The starting design is an 80-residue helical minibinder that rests its second and third helices against the target, the lipoyl-binding domain of the dihydrolipoyllysine-residue acetyltransferase component of the pyruvate dehydrogenase complex from Rhizobium meliloti.

Target sequence: PINITMPALSPTMEEGNLAKWLVKEGDKVKSGDVIAEIETDKATMEVEAVDEGTVAKIVVPAGTEGVKVNALIAVLA

Starting design: QQEKLYEEYKYLYEKYGKEDRETRQAFFMYRRLYRKLEEIEKKGEKKEDEKEEIIFKMNIMREVLEYLLEKIIKRRLASQ

Helix 2 faces an acidic stretch of the target. Binder residues R21 and R24 form salt bridges with target D51, R32 with target E46 and E48, and K36 with target E46. Between them, binder F28 covers target V50, and binder M29 lies against target L9, M45 and V47. Helix 3 meets the target strand at A43 to M45 and the target loop at L9 to P11.

All structures and binding changes here come from computational prediction, and none has been measured. Each round makes its swaps in the working design, the best one so far.

## Round 1: R21Q

R21Q leaves predicted binding about the same and is not kept. On helix 2, the arginine touches target V50 and pairs with target D51. Glutamine gives up both and hydrogen bonds to the backbone of target N3, which suggests that this salt bridge is replaceable.

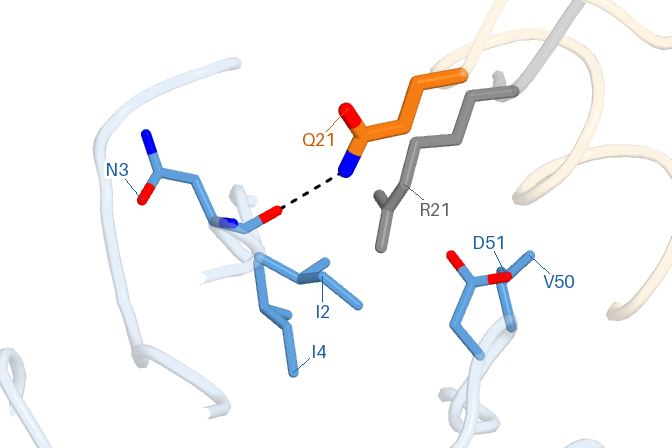
R21Q near target N3, V50 and D51, with the old side chain in gray, the new one in orange and target residues in blue. Throughout, dashed lines are the polar contacts of just the one model drawn; the text follows the consensus of the predictions, so the two can differ.

## Round 2: I60L

I60L is predicted to strengthen binding and enters the working design. The isoleucine on helix 3 only grazes target L9, K42 and A43, whereas leucine settles against target M45. Binder M61 also gains contact with target L9, though binder Y67 leaves target P11. Leucine is the same size as isoleucine but branches farther from the backbone, a shape that may better suit both the helix and this surface.

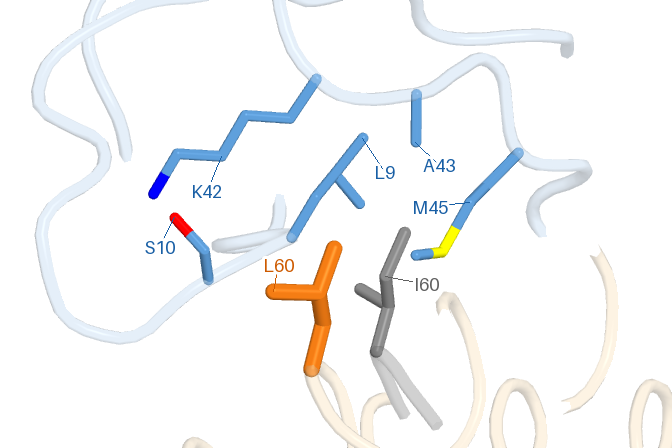
I60L beside target L9, K42, A43 and M45.

## Round 3: R32M

R32M is expected to reduce affinity, so the arginine stays. Methionine still lies against target E46 and E48, but it cannot form arginine's salt bridges with them, and it loses contact with target V34. Binder R21 also loses its bridge to target D51. The glutamates probably need a polar partner on this part of helix 2.

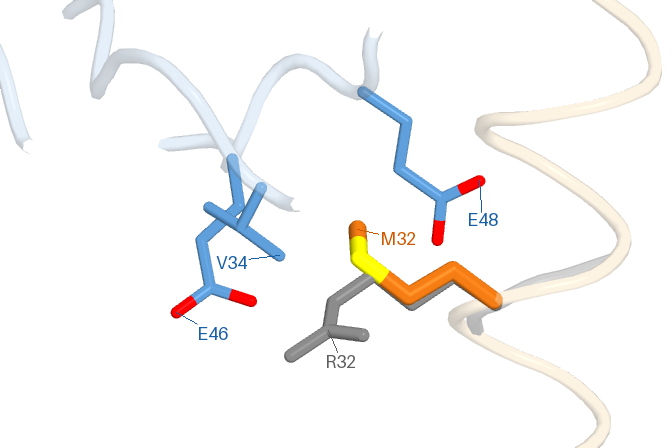
R32M with target V34, E46 and E48.

## Round 4: L5K

With L5K, predicted binding is essentially unchanged, and the swap is dropped. Neither leucine nor lysine makes lasting contact with the target from this helix 1 position, which likely explains why adding a charge matters so little.

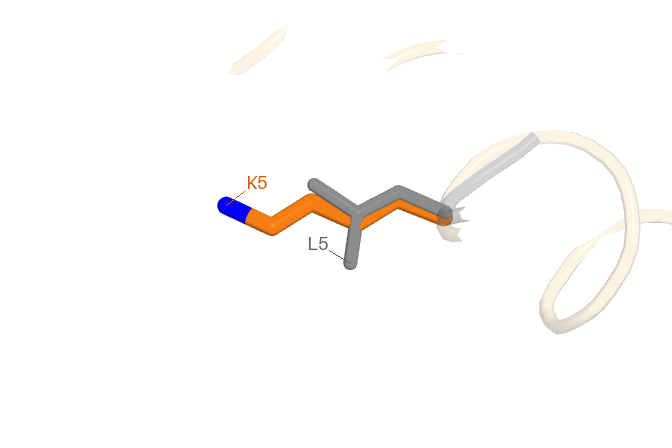
L5K, with no target residue near enough to draw.

## Round 5: L69F

L69F comes out level in the prediction and is not adopted. Although helix 3 forms part of the interface, neither side chain engages the target from this position, so the larger ring apparently has nothing to add.

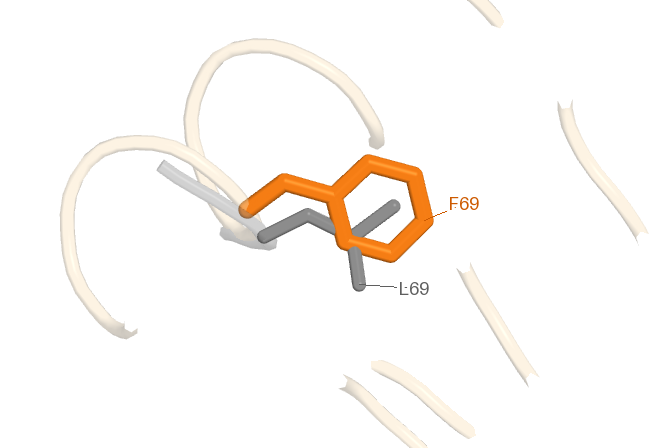
L69F, with no target residue within drawing range.

## Round 6: R24V+R32H

R24V+R32H comes out ahead in the prediction, and both swaps are carried forward. At binder position 24, a salt bridge to target D51 gives way to nonpolar contact with target V50. At position 32, histidine no longer reaches target V34, but it hydrogen bonds to target E46 and E48 in place of the salt bridges.

Unlike methionine in round 3, histidine still offers the glutamates a polar partner, so hydrogen bonding may be enough without a full charge. Because the swaps come together, neither can be given the credit.

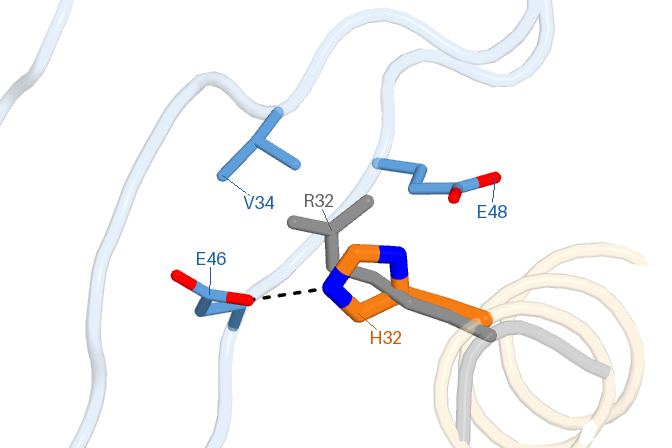
R32H facing target V34, E46 and E48.

## Round 7: Q25N+M29H

Predicted binding is much weaker with Q25N+M29H, and the pair is discarded. On helix 2, Q25 hydrogen bonds to the backbone of target T5 and leans on target P7, while the shorter asparagine hardly reaches either. Histidine at position 29 keeps methionine's contacts with target P7 and V47, exchanges target M45 for L9, and bonds to the backbone of target E48. A salt bridge between binder R31 and target E48 also disappears.

The cost could come from the shortened reach, from a polar ring in a nonpolar patch, or from both.

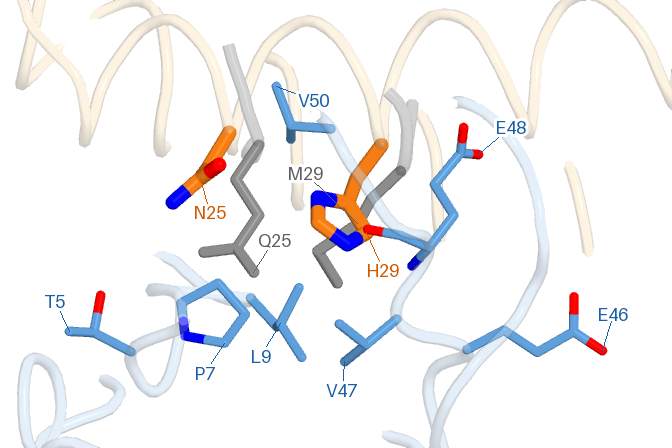
Q25N+M29H among target T5, P7, L9, V47 and E48.

## Round 8: E22R+L33G

E22R+L33G is predicted to weaken binding and is set aside. Both helix 2 positions are marginal to the interface here: residue 22 skims target N70 before and after, and residue 33 loses only a faint touch on target M45. However, binder L60 also loses its contact with that methionine. Glycine tends to destabilize helices and may loosen this region, although the charge reversal could contribute too.

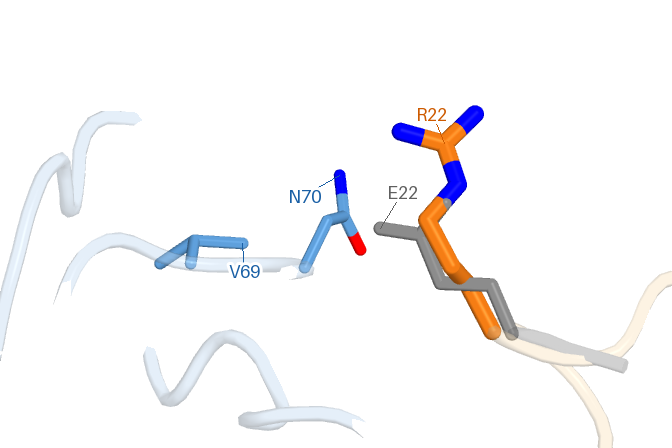
E22R near target V69 and N70.

## Round 9: E63H

E63H makes no appreciable difference to predicted affinity and is not retained. Histidine rests on target P11 from helix 3, as glutamate does, and binder L33 gains contact with target M45. Touching the proline does not seem to require a negative charge.

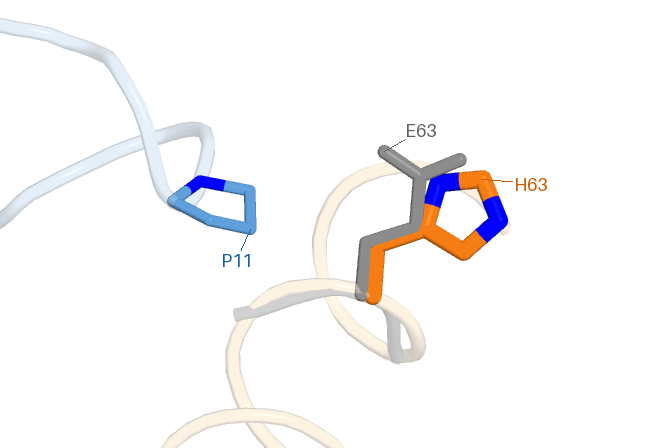
E63H next to target P11.

## Round 10: F28V

The F28V variant is expected to be a weaker binder, so phenylalanine remains. Its ring spans target E48 and V50 from helix 2, while valine reaches only the glutamate. Neighbors lose contacts too, including binder M29 with target V47 and binder R31 with target E48. A new hydrogen bond from binder E22 to target N70 apparently cannot make up for the missing broad, nonpolar surface.

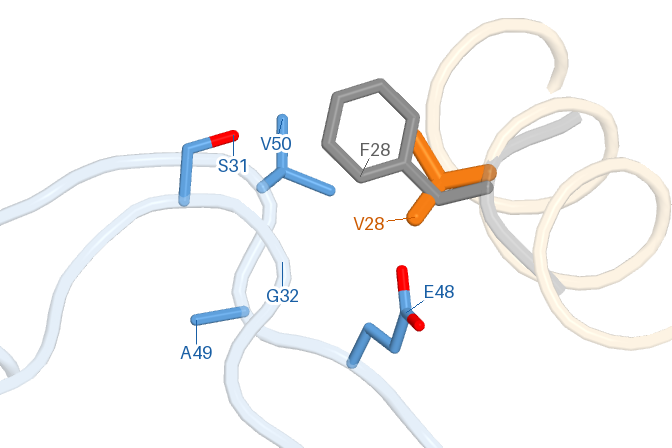
F28V with target S31, G32, E48 and V50.

## Round 11: F56I+V64P

F56I+V64P comes out far behind in the prediction and is rejected. Binder position 56 loses only a glancing contact with target K42. At position 64, proline keeps valine's contact with target L9 but not with target S10. Other helix 3 contacts rearrange: binder L60 leaves target M45, binder M61 leaves target L9, and binder E63 trades target P11 for a salt bridge with target K42.

Proline lacks the backbone hydrogen needed for helical hydrogen bonding, so a distorted helix is plausible, though V64P is not tested alone.

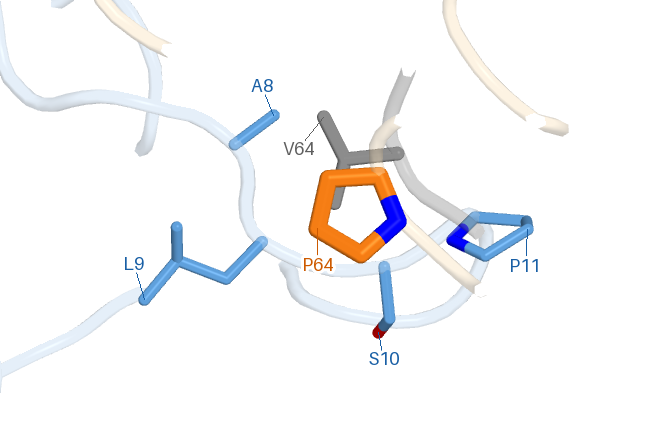
V64P beside target A8, L9, S10 and P11.

## Round 12: R31H+K57I

R31H+K57I is expected to reduce affinity sharply, and neither swap is kept. On helix 2, histidine loses arginine's salt bridge to target E48 and finds no steady replacement. On helix 3, lysine lies along target A43 and M45 and hydrogen bonds to the backbone of target T44, whereas isoleucine retains only the alanine contact. Each swap removes a long, positive side chain and its polar interaction, so either could account for the drop.

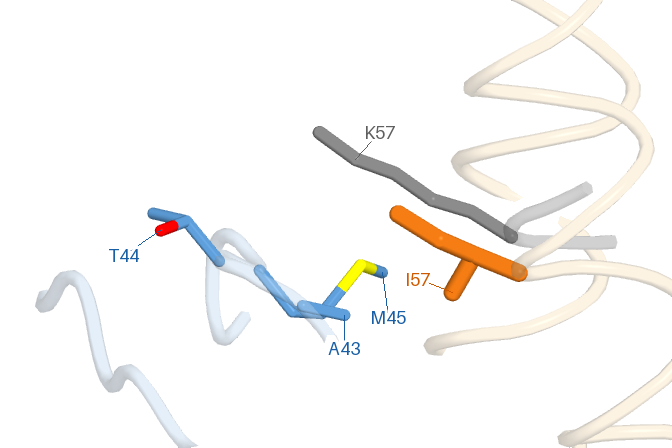
K57I against target A43, T44 and M45.

## Round 13: F28Q

F28Q is predicted to weaken binding greatly and is not carried forward. Glutamine still touches target V50 and adds a hydrogen bond to target S31, but it leaves target E48. As with valine, binder R31 loses its salt bridge and binder M29 loses target V47. Together, the two rounds suggest that the ring both covers the target and helps position its neighbors, a role that a new hydrogen bond does not fill.

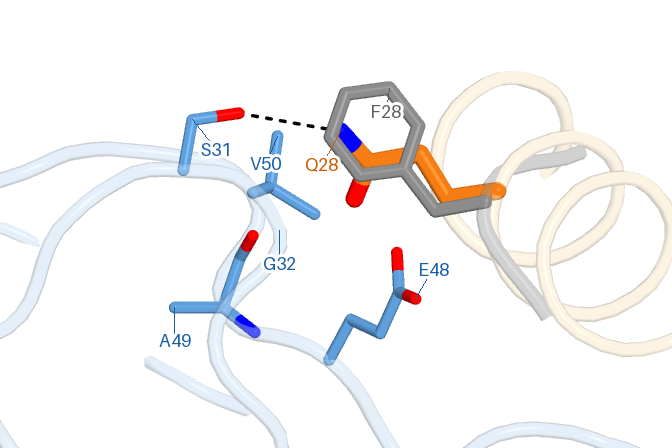
F28Q near target S31, E48 and V50.

## Round 14: M29I

M29I is expected to enhance affinity and joins the working design. Isoleucine holds on to target P7 and V47 but gives up target M45. Elsewhere, binder E22 gains a hydrogen bond to target N70, binder V64 replaces Y67 against target P11, and binder H32 sits less closely on target E46 while still bonding to it.

A compact, less flexible nonpolar side chain may seat helix 2 better, although this mix of gains and losses does not clearly explain the result.

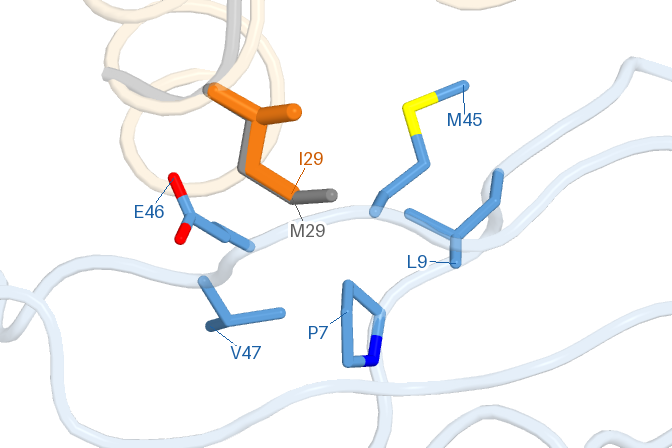
M29I among target P7, L9, M45 and V47.

## Round 15: R31I+H32F

With R31I+H32F, predicted binding is far weaker, and the working design stands. Isoleucine loses arginine's salt bridge to target E48. Phenylalanine presses against target V34, E46 and E48 but cannot supply histidine's hydrogen bonds, and binder F28 also slips off target E48. Covering carboxylates without replacing their bonds to water is generally costly and may be the problem here, though the share of each swap is unknown.

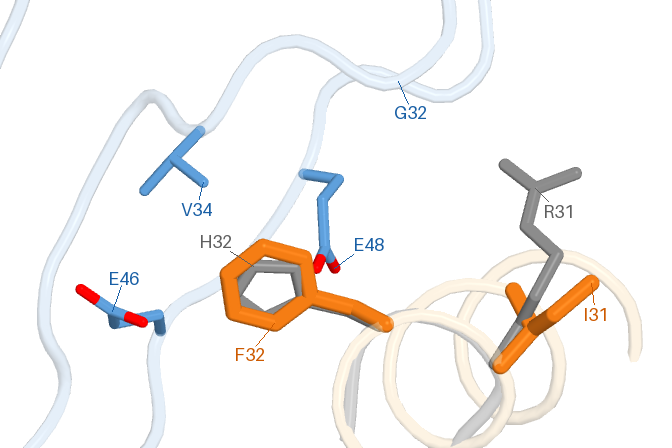
R31I+H32F opposite target G32, V34, E46 and E48.

## Round 16: L60V

L60V comes out behind in the prediction, so leucine stays. In the working design, leucine contacts target K42 and M45. Valine keeps the methionine contact and exchanges target K42 for S10, while binder E22 loses its bond to target N70. Merely touching target M45 therefore seems insufficient. Valine branches next to the backbone, like the original isoleucine, which supports the idea that leucine's shape matters.

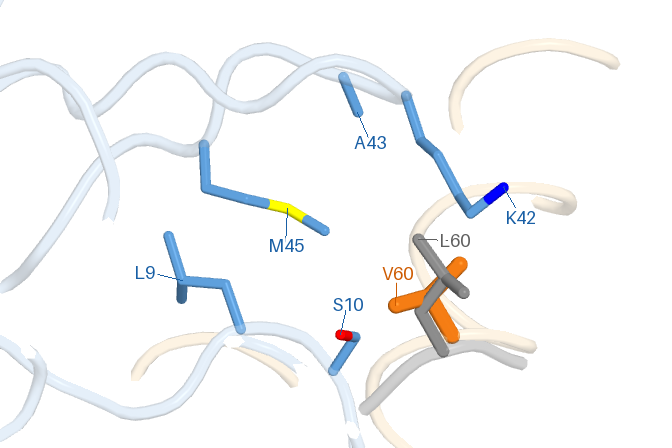
L60V with target S10, K42 and M45.

## Round 17: R21M

Predicted affinity holds steady with R21M, which is not taken up. The salt bridge to target D51 is replaced by nonpolar contact with target V50, and binder I29 picks up target M45. As in round 1, this position appears able to trade one kind of contact for another at little cost.

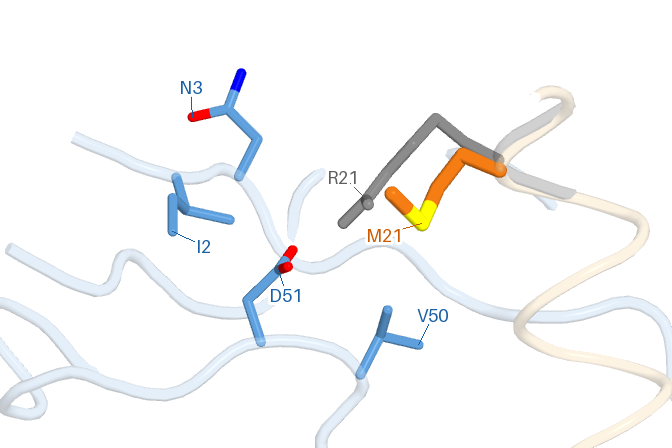
R21M near target I2, N3, V50 and D51.

## Round 18: F28N+H32L

The F28N+H32L variant is expected to be a much weaker binder and is discarded. Asparagine stays against target E48 but loses the ring's contact with target V50. Leucine touches target E46 and E48 without histidine's hydrogen bonds. Both changes resemble earlier unfavorable single swaps, one removing the ring at binder position 28 and the other making position 32 nonpolar, so both may contribute.

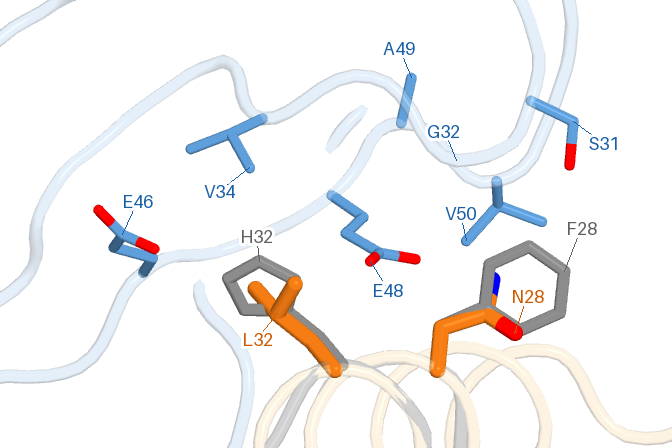
F28N+H32L with target V34, E46, E48 and V50.

## Round 19: V64Y

V64Y is predicted to bind about as well as the working design, which keeps its valine. Tyrosine preserves the contacts with target A8, S10 and P11 and adds target L9. On helix 2, binder I29 and H32 gain contacts, but binder E22 and Q25 lose their hydrogen bonds to the target. The loop seems to accommodate a large ring, with gains and losses perhaps cancelling.

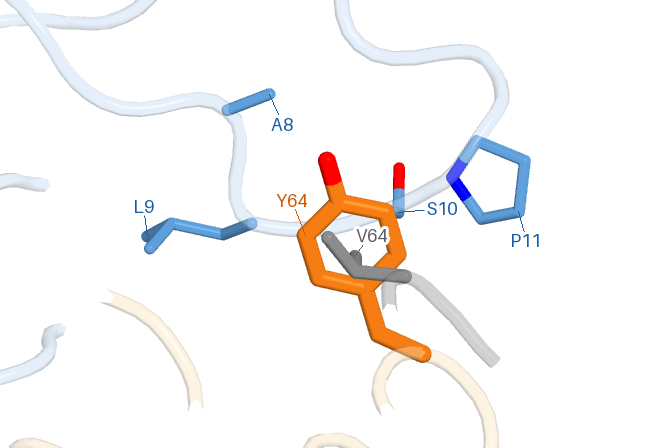
V64Y along target A8, L9, S10 and P11.

## The resulting design

The best design overall is I60L+R24V+R32H+M29I. It is predicted to bind far more strongly than the starting design, and its interface is modelled with confidence.

Final sequence: QQEKLYEEYKYLYEKYGKEDRETVQAFFIYRHLYRKLEEIEKKGEKKEDEKEEIIFKMNLMREVLEYLLEKIIKRRLASQ

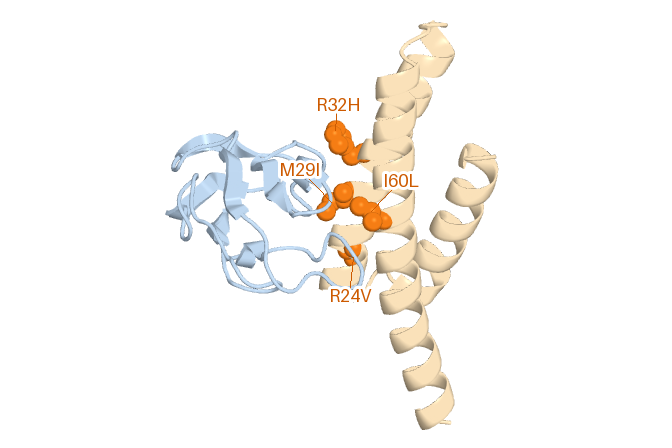
The whole final complex, with the target in pale blue, the binder in pale orange and the side chains that differ from the start as orange spheres.

## What this target wants from a binder

On helix 2, the predictions favor nonpolar contacts flanked by polar partners for the target's glutamates. Binder position 28 does best with phenylalanine across target E48 and V50, and position 29 with isoleucine against target P7 and V47. Position 32 appears to need a hydrogen bond donor for target E46 and E48, supported by salt bridges from binder R31 and K36. Histidine serves there, although its advantage is seen only together with valine at position 24.

On helix 3, the predictions favor leucine at position 60, beside target M45, over isoleucine or valine. Binder M61 and V64 extend the nonpolar surface to the target loop at A8 to P11. The long polar side chains of binder Q25 and K57 reach the target backbone and look worth preserving, though that evidence, as for R31, comes from paired swaps. Binder K36 and M61 are never varied.

Binder positions 5, 21, 63 and 69 tolerate the swaps tried, as position 64 tolerates tyrosine, without predicted benefit. The predictions argue against a small or polar residue at position 28 and a nonpolar one at position 32. Less certainly, since each comes with a second swap, they also disfavor glycine or proline within the binding helices.